Researcher: The target is immunity protein 53 from unclassified Pelosinus, and the sequence may be only one domain of it: MNVIKLLEEWYISNCEGDWEHDWNVKIQSVDMLGWLISINLVDTRVDGKEFPVYKVERSVDDWVHCKVENSIFNGSGGAGNLEEILIVFITWLVKVDKNFRKKK
The binder is a nanobody, and its starting sequence is: DVQLVESGGGLVQPGGSLRLSCAYSGSLSRANIMDWYRQAPGKERELVAGIFRLIDTDADSTNYADSVKGRFTISRDSAKNTVYLQMNSLKPEDTAVYYCNAFGVTSSASYDYWGQGTQVTVSS

Computed backbone of the complex, before any changes:
């Protein structure tokens, strides 16, 4: 199962609870040839879990920054880094939300 | 495919120590999770300790079940392709088969590999 399918499954698993907000997941392209991903963690099983700030700069066009502040995951990166931002989030998510993996 | 081989289990008296090893063959994705689970007879398998890294090769992050915090320490030696579980102040309730697990996800696939397990018995 790939990163997109894992994100979808996690999203569905939270919709069965009290996860009701104006927005839950945003994936946006930005003017400077990059990506911004915002994920609302309020009322999820991972709200309040520690996220190690992730910051990688390999070149001017190849970079990823991920952090959790105010119960929101904020990931940003260069135009080719959308996949990496999602893999960073999903790997952390699978680590800290053991109920998500327990279904086998 | 990755193979996981646990070792270091055995019989130990209460208060004793053991060090479990999980050797893995093959390549793990850069972002990966390595966990120790245990299963006592008649009980469900439970997480004991985990060590993970995100996409780069920076420091690993760790977590522990409440029942083992302060007594067990998970660590990784990437040069030896091995994850360790140092188990101190062992109690009879730590008796179980201990399993190593490796998990990772990529854009195209995920993997979830398990070892065969190693028995730990804490008894006088």
């Amino acid at each position: 199962m790939n990163v997109i399918k894992l994100l979808e499954e996690w999203y569905i698993s939270n919709c069965e609870g009290d996860w009701e907000h104006d927005w839950n997941v945003k994936i946006q392209s930005v003017d400077m040839l990059g990506w911004l991903i915002s994920i609302n963690l309020v009322d999820t099983r991972v709200d309040g879990k520690e996220f190690p700030v992730y910051k990688v700069e390999r070149s001017v066009d190849d970079w990823v920054h991920c952090k959790v502040e105010n119960s929101i995951f904020n990931g940003s990166g260069g135009a080719g880094n959308l996949e990496e931002i999602l893999i960073v989030f999903i790997t952390w998510l699978v680590k800290v939300d053991k109920n998500f993996r327990k279904k086998k | 495919d990755v193979q996981l081989v646990e070792s270091g289990g055995g019989l130990v008296q209460p208060g004793g120590s053991l060090r479990l090893s999980c050797a893995y063959s093959g390549s793990l994705s850069r972002a990966n999770i390595m966990d120790w689970y245990r299963q006592a007879p008649g009980k469900e398998r439970e997480l004991v300790a985990g060590i993970f890294r995100l996409i780069d090769t920076d420091a690993d992050s760790t977590n522990y079940a409440d029942s083992v915090k302060g007594r067990f320490t998970i660590s990784r030696d990437s040069a030896k392709n091995t994850v360790y579980l140092q188990m101190n102040s062992l109690k009879p309730e730590d008796t179980a088969v201990y399993y190593c697990n490796a998990f990772g996800v990529t854009s195209s696939a995920s993997y979830d590999y398990w070892g065969q397990g190693t028995q730990v018995t804490v008894s006088s």

Modeller: Residues are numbered sequentially along each chain shown, not by an antibody scheme. Structures and binding effects are all computed here; nothing has been measured, and whether any candidate really binds is unknown.

Researcher: Where does the starting nanobody sit?

Modeller: On a greasy patch of target helix, Ile87, Val88, Ile90, Thr91 and Trp92, bordered by the target's N-terminus, the strand from Val53 to Arg58, and basic Lys95, Lys98 and Arg101. Acidic Glu83 and Glu84 lie at another edge. CDR1 offers Ile33 and Asp35, CDR2 offers Phe52, Leu54 and Ile55, and CDR3 runs along the N-terminus with Val105, Thr106, Ser107 and Ser110.

Researcher: The first candidate carries two CDR3 mutations, Phe103→Glu and Ser110→Val. Phe103 packs against the target's Val94 and Arg101, while Ser110 hydrogen-bonds to Met1. What happens?

Modeller: The pair is predicted to be tolerated, with no real change, so the parent sequence stays as it is. Glu103 forms salt bridges with the target's Lys98 and Arg101, and Val110 packs on Leu6 and Arg101, but the Met1 hydrogen bonds go and the binder's Asp35 loses its salt bridge to Arg101. The likely reading is that new charge pairing offsets lost polar contacts.

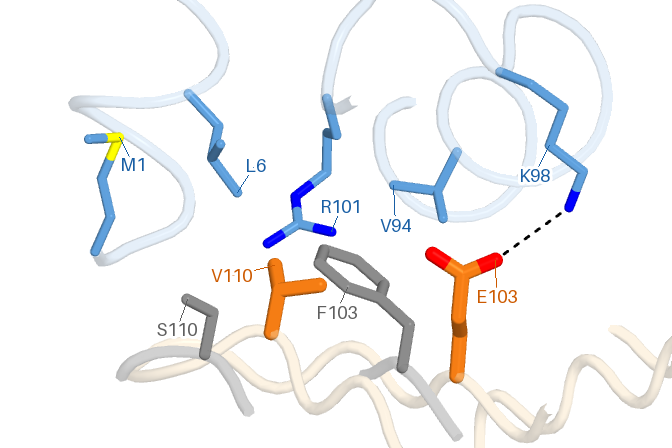
Phe103→Glu and Ser110→Val, with the old side chains gray, the new ones orange and the target's Met1, Leu6, Val94, Lys98 and Arg101 blue. Here and below, any dashes link polar atoms that lie close in one sampled model; some don't hold up in repeat predictions, and the text doesn't count them.

Researcher: Next come Ile51→Ala in CDR2 and Phe103→Gly in CDR3. Ile51 only grazes the target's Lys95; Phe103 has the contacts just described.

Modeller: Predicted binding is much weaker, and the parent sequence is kept. The model can't place this candidate reliably, so there are no new contacts to read. Both mutations strip away nonpolar side chain, which may cost packing, but the two effects can't be separated.

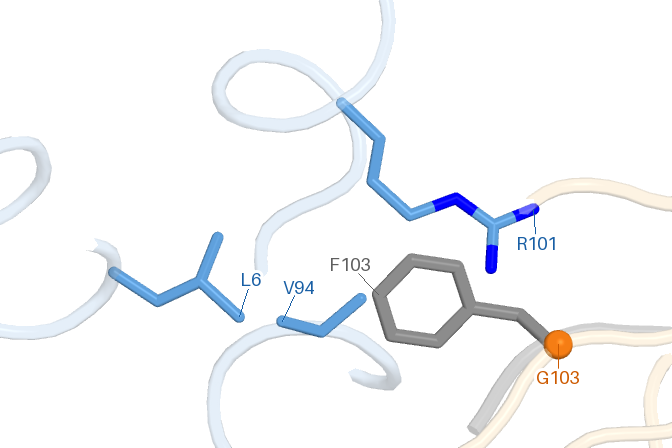
Phe103→Gly laid onto the earlier design's pose, near the target's Leu6, Val94 and Arg101.

Researcher: And three CDR3 mutations together: Phe103→Tyr, Ser107→Asp and Ala109→Val? Ser107 hydrogen-bonds to the target's Glu83, and Ala109 lightly meets Met1 and Asn2.

Modeller: A large predicted loss; the parent sequence doesn't change. Again the placement is too uncertain to describe. One plausible contributor is Asp107, which would bring negative charge towards the target's acidic Glu83, though nothing isolates it from the other two.

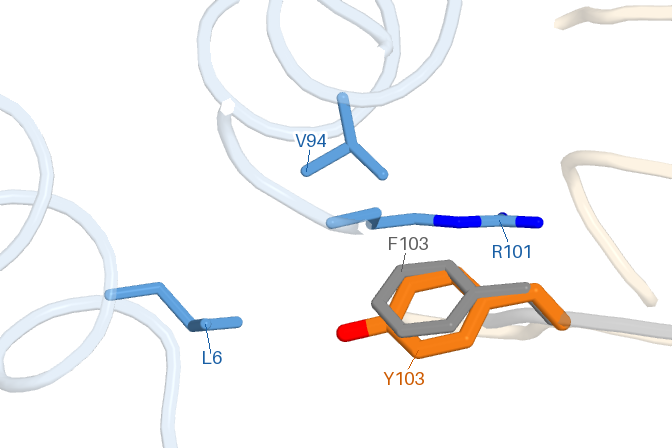
Phe103→Tyr laid onto the earlier design's pose, near the target's Leu6, Val94 and Arg101.

Researcher: Now Leu54→Phe and Asp56→Glu in CDR2, with Gly104→Gln in CDR3. Leu54 packs on the target's Phe51, Tyr54, Val88, Thr91 and Trp92. Asp56 makes a backbone hydrogen bond to Tyr54 and packs on Val56. Gly104 has no steady contact.

Modeller: The modelled interaction gets much stronger, and this candidate becomes the parent sequence. Phe54 packs on the target's Pro52, Tyr54 and Val88. Glu56 gains a salt bridge to Arg58, despite lying near the like-charged Glu84, and the binder's Arg30 now pairs with Glu84. Gln104 still touches nothing steadily. The added charge pairing probably helps, but the three mutations came together.

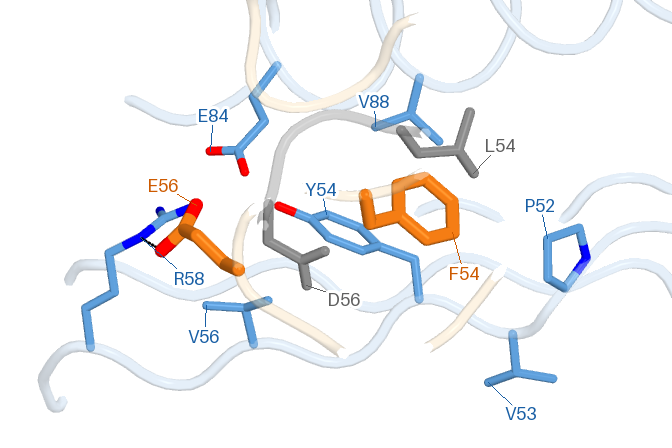
Leu54→Phe and Asp56→Glu beside the target's Pro52, Val53, Tyr54, Val56, Arg58, Glu84 and Val88.

Researcher: From that parent, consider Phe54→Met in CDR2 with Asn101→Gln and Asp112→Asn in CDR3. Phe54 has the packing you just gave, Asn101 hydrogen-bonds to the target's Arg101, and Asp112 packs on Lys104.

Modeller: Predicted affinity falls sharply, so the parent sequence stands. No dependable pose emerges. Met54 gives up an aromatic ring and Asn112 a negative charge near a lysine; either could matter, and the trial doesn't say which.

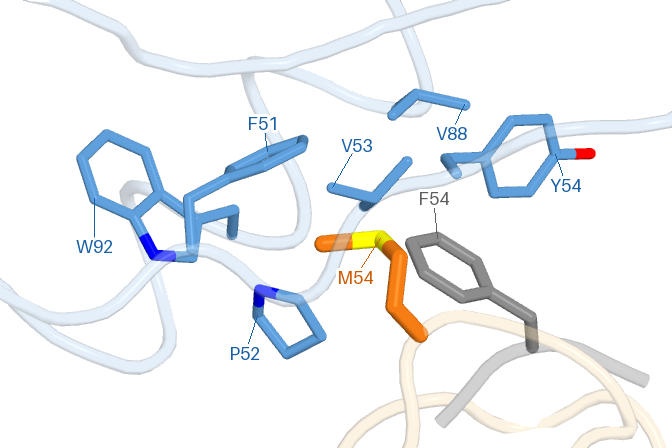
Phe54→Met near the target's Phe51, Pro52, Val53, Tyr54, Val88 and Trp92.

Researcher: What about Ile33→Glu in CDR1 with Glu56→Asp and Thr57→Asp in CDR2? Ile33 packs on the target's Thr91, Val94 and Lys95. Glu56 holds the Arg58 salt bridge, and Thr57 packs on Tyr54.

Modeller: This combination is predicted to be highly damaging and isn't carried forward. The model settles on no trustworthy arrangement. A likely factor is the charge placed at Ile33, which sits against partly nonpolar surface, but the blame remains shared among three mutations.

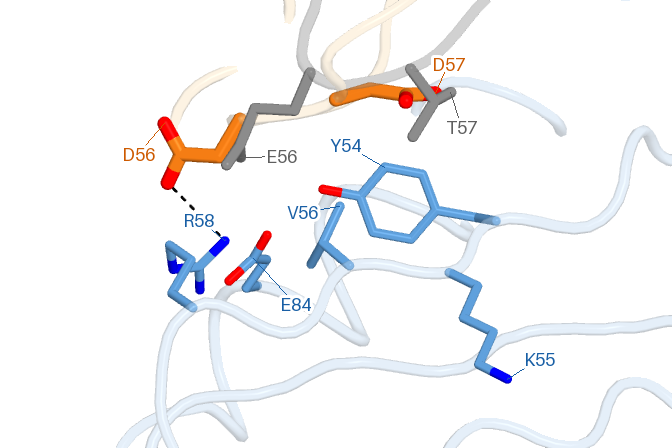
Glu56→Asp and Thr57→Asp near the target's Tyr54, Lys55, Val56, Arg58 and Glu84.

Researcher: Then Phe52→Tyr in CDR2, with Phe103→Asp and Ser110→Ile in CDR3. Phe52 packs on the target's Pro52, Thr91, Trp92 and Lys95. Phe103 and Ser110 keep their original contacts.

Modeller: The modelled interaction becomes much weaker, and the parent sequence is retained. Tyr52 keeps Pro52 and Lys95 but loses Thr91 and Trp92. Asp103 finds a salt bridge with the target's Lys103, and Ile110 packs on Leu6, Val94 and Arg101, while the binder's Arg30 loses its salt bridge to Glu84. The lost packing at position 52 may contribute, since tyrosine's hydroxyl makes it more polar than phenylalanine.

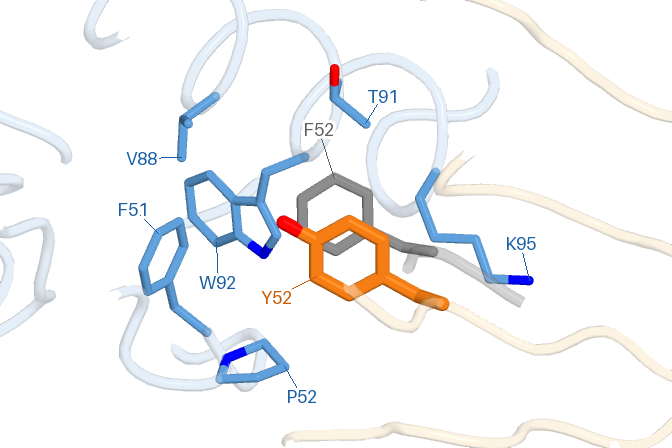
Phe52→Tyr near the target's Phe51, Pro52, Val88, Thr91, Trp92 and Lys95.

Researcher: Next, Ala59→Trp in CDR2 and Ala109→Met in CDR3. Both alanines make only slight contact, Ala59 with the target's Pro52 and Val53, Ala109 with Met1 and Asn2.

Modeller: Another large predicted loss, and no change of parent. The pose can't be trusted. Both replacements are far bulkier than alanine, so crowding is a reasonable guess, but the model doesn't show it directly.

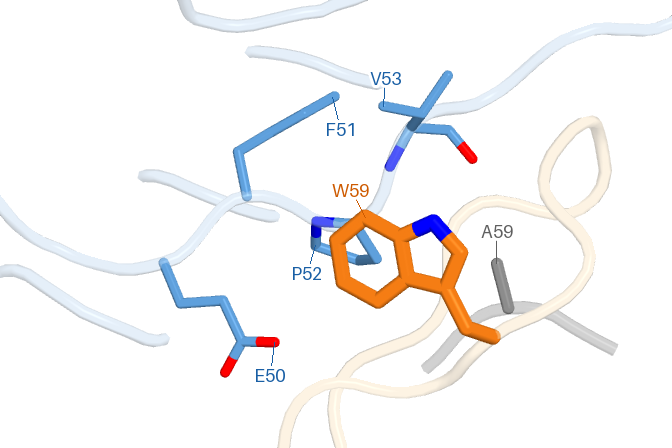
Ala59→Trp laid onto the earlier design's pose, near the target's Glu50, Phe51, Pro52 and Val53.

Researcher: Asn32→Tyr in CDR1 comes with Val105→Leu in CDR3. Asn32 skims the target's Thr91; Val105 packs on Asn2, Val3, Leu6 and Ile90.

Modeller: Predicted binding is weaker, so the parent sequence remains. Tyr32 still just skims Thr91, and Leu105 keeps Val3, Leu6 and Ile90 but not Asn2. The binder's Asn101 also loses its hydrogen bond to the target's Arg101. These shifts are small and don't clearly explain the drop.

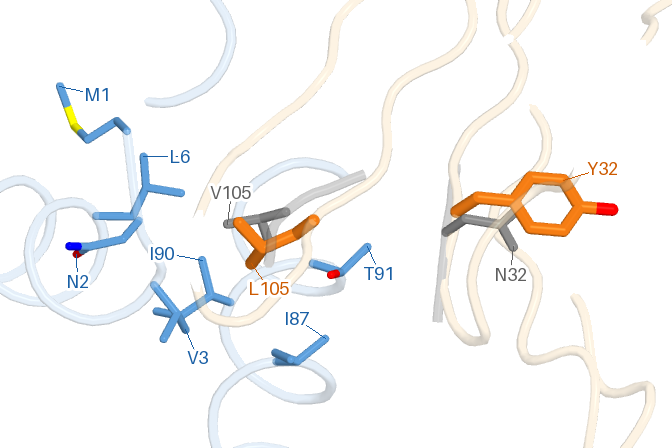
Val105→Leu and Asn32→Tyr near the target's Met1, Asn2, Val3, Leu6, Ile87, Ile90 and Thr91.

Researcher: Two CDR1 mutations now: Ser29→Tyr and Asn32→Ala. Ser29 has no steady contact, and Asn32 has only its slight touch on Thr91.

Modeller: The pair is predicted to be advantageous, a plain gain, and it enters the parent sequence. Tyr29 reaches the target's Glu83 and Ile87, though lightly, and Ala32 stays near Thr91. Arg30 now packs on Ile87, and Phe54 on Phe51. Tyr29's aromatic surface beside Ile87 may help. The Asn101 hydrogen bond is lost here too, so that loss alone can't account for the previous result.

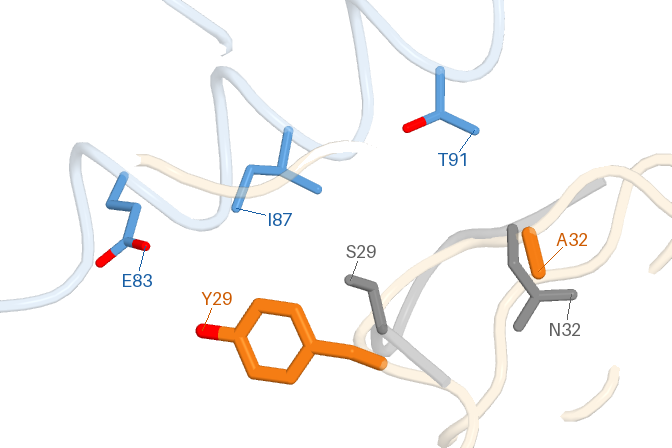
Ser29→Tyr and Asn32→Ala near the target's Glu83, Ile87 and Thr91.

Researcher: How does Asn101→Tyr fare with Ala109→Ser, both in CDR3? In this parent, Asn101 grazes the target's Lys104, and Ala109 still lightly touches Met1 and Asn2.

Modeller: Predicted affinity falls a great deal; the parent sequence holds. Tyr101 lightly touches the target's Arg101, and Ser109 sits much as alanine did. The binder's Asp35 loses its salt bridge to Arg101, while Asp112 gains one there. Phe54 also loses Phe51. These mixed changes don't explain so large a loss.

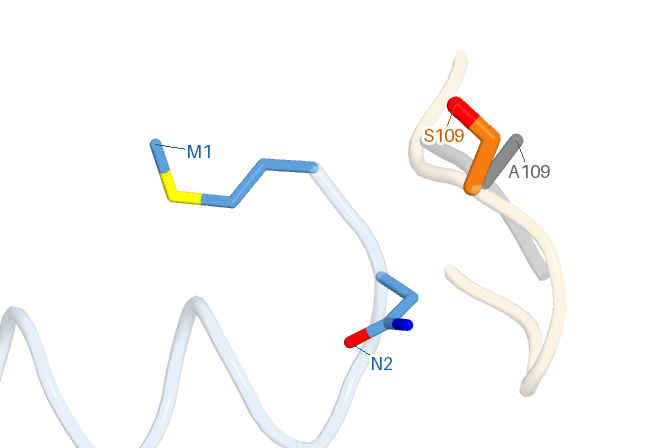
Ala109→Ser near the target's Met1 and Asn2.

Researcher: Two tryptophans in CDR2, Ile51→Trp and Glu56→Trp? Ile51 barely reaches the target's Lys95, and Glu56 packs on Val56 and pairs with Arg58.

Modeller: The mutations are predicted to be severely damaging together, and the parent sequence is unchanged. No reliable contacts can be read. Trp56 can't replace glutamate's negative charge opposite Arg58, which probably hurts, but Trp51 may be equally responsible.

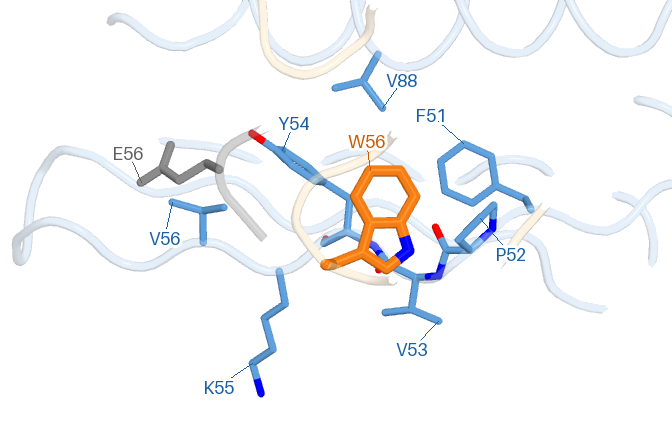
Glu56→Trp laid onto the earlier design's pose, near the target's Phe51, Pro52, Val53, Tyr54, Lys55, Val56 and Val88.

Researcher: Consider Ile33→Trp in CDR1 with Phe52→Tyr in CDR2. Ile33 packs on the target's Thr91, Val94 and Lys95, and Phe52 on Pro52, Thr91, Trp92 and Lys95.

Modeller: There is a large predicted loss, and the candidate is set aside. Its placement is unreliable. Trp33 is much larger than isoleucine and may not fit, while Tyr52 again appears in a poor combination; neither has been tested alone.

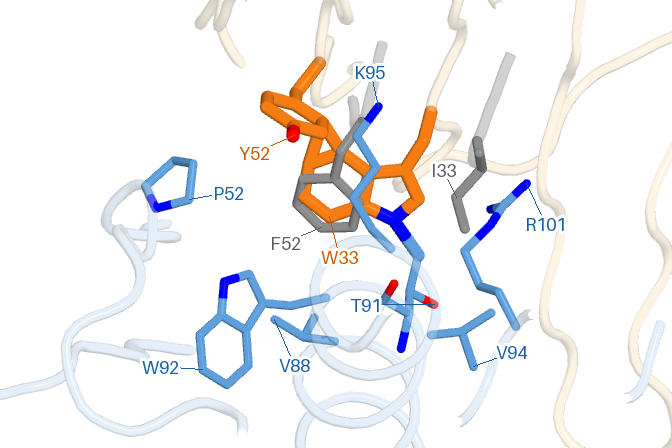
Phe52→Tyr and Ile33→Trp near the target's Pro52, Val88, Thr91, Trp92, Val94, Lys95 and Arg101.

Researcher: Now Arg53→Met in CDR2 and Ser108→Arg in CDR3. Arg53 has no steady contact, and Ser108 just brushes the target's Asn2.

Modeller: Predicted binding is stronger, and this candidate becomes the parent sequence. Yet Met53 still touches nothing steadily, and Arg108 only brushes Asn2. Elsewhere, Tyr29 packs more firmly on Ile87 and Val105 regains Ile90, while Glu56 loses Val56. The direct contacts of the two mutations don't explain the gain.

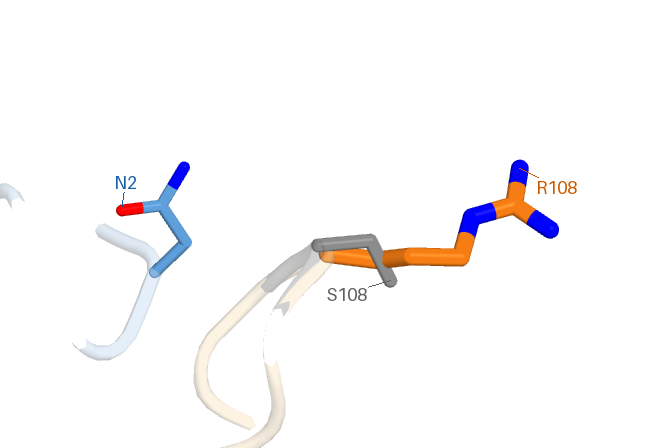
Ser108→Arg near the target's Asn2.

Researcher: Does Ile55→Val in CDR2 with Arg108→Pro in CDR3 change much? Ile55 has no steady contact in this parent, and Arg108 has that slight touch on Asn2.

Modeller: The modelled interaction gets weaker, so the parent sequence stays. Val55 remains without steady contact. Pro108 makes a backbone hydrogen bond to the target's Arg101, but the whole binder adopts a different pose. Proline restricts the backbone, which could have disturbed the CDR3 loop.

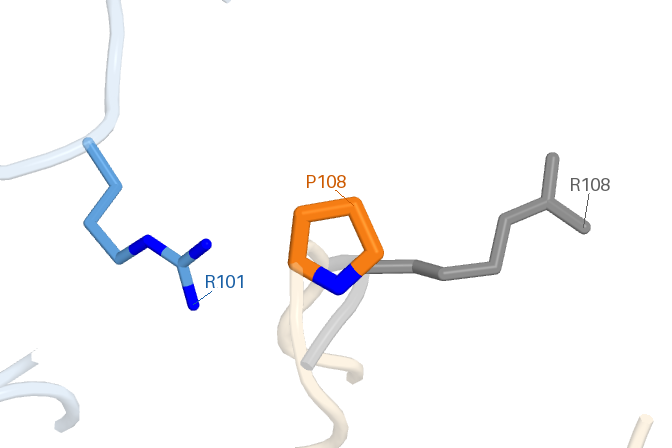
Arg108→Pro near the target's Arg101, with the old binder laid onto the new pose.

Researcher: Next, Phe54→Trp in CDR2 and Ser107→Tyr in CDR3. Phe54 packs on the target's Phe51, Pro52, Tyr54 and Val88. Ser107 hydrogen-bonds to Glu83 and, through its backbone, to Asn2.

Modeller: Predicted affinity drops heavily, and the parent sequence is kept. Trp54 hydrogen-bonds to the target's Tyr54 and packs on Glu84 and Ile87, abandoning its old partners. Tyr107 packs on Asn2 but loses Glu83. Both larger aromatics probably disrupt a compact arrangement, with no way to apportion the harm.

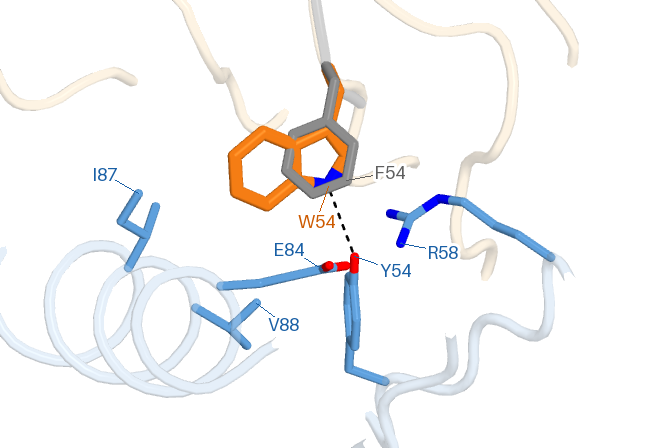
Phe54→Trp near the target's Tyr54, Arg58, Glu84, Ile87 and Val88, with the old binder laid onto the new pose.

Researcher: And Ile33→Glu in CDR1 with Arg108→Asn in CDR3? Ile33 still packs on Thr91, Val94 and Lys95; Arg108 still brushes Asn2.

Modeller: Predicted binding is weaker, though not drastically, and the parent sequence stands. Glu33 forms a salt bridge with the target's Lys95 but no longer packs on Thr91 or Val94. Asn108 touches Asn2 as slightly as before. The new charge pair probably doesn't repay the lost nonpolar contact.

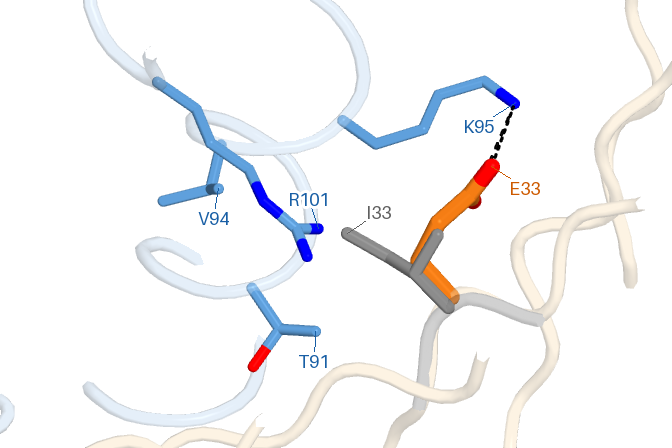
Ile33→Glu near the target's Thr91, Val94, Lys95 and Arg101.

Researcher: Which candidate ends up best overall?

Modeller: The one with Arg53→Met and Ser108→Arg, built on the two earlier gains. Its predicted binding is much stronger than the starting nanobody's, and its modelled interface is confident. Its sequence is: DVQLVESGGGLVQPGGSLRLSCAYSGSLYRAAIMDWYRQAPGKERELVAGIFMFIETDADSTNYADSVKGRFTISRDSAKNTVYLQMNSLKPEDTAVYYCNAFQVTSRASYDYWGQGTQVTVSS

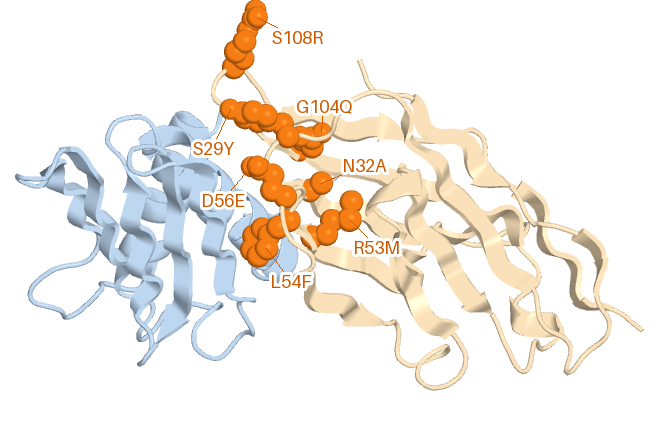
The whole final complex, target pale blue and binder pale orange, with side chains that differ from the start as orange spheres.

Researcher: So what does this target want from a binder?

Modeller: The predictions favor a nonpolar core with charges matched around it. Ile33, Phe52, Phe54 and Val105 carry that core against the target's helices and the Phe51 to Tyr54 stretch. Glutamate or tryptophan at 33, tyrosine at 52, methionine or tryptophan at 54, and leucine at 105 all appear only in weaker candidates, though always with other mutations.

Around the core, acidic Asp35 suits the target's Lys95 and Arg101, Glu56 suits Arg58, and basic Arg30 suits Glu84. Tyr29 adds useful-looking contact at Ile87 and Glu83. In CDR3, small Ser107 and Ser110 hold polar contacts near the N-terminus. Changes at 107 occur only in large predicted losses, whereas 110 is less clear: valine is tolerated alongside Glu103, but isoleucine sits in a losing trio.

The predictions advise against bulk at Ala59 and any tested change at Ala109, again without isolated proof. Arg108 belongs to the best candidate for reasons its contacts don't reveal. Above all, a new salt bridge is no guarantee of a gain if it costs nonpolar packing.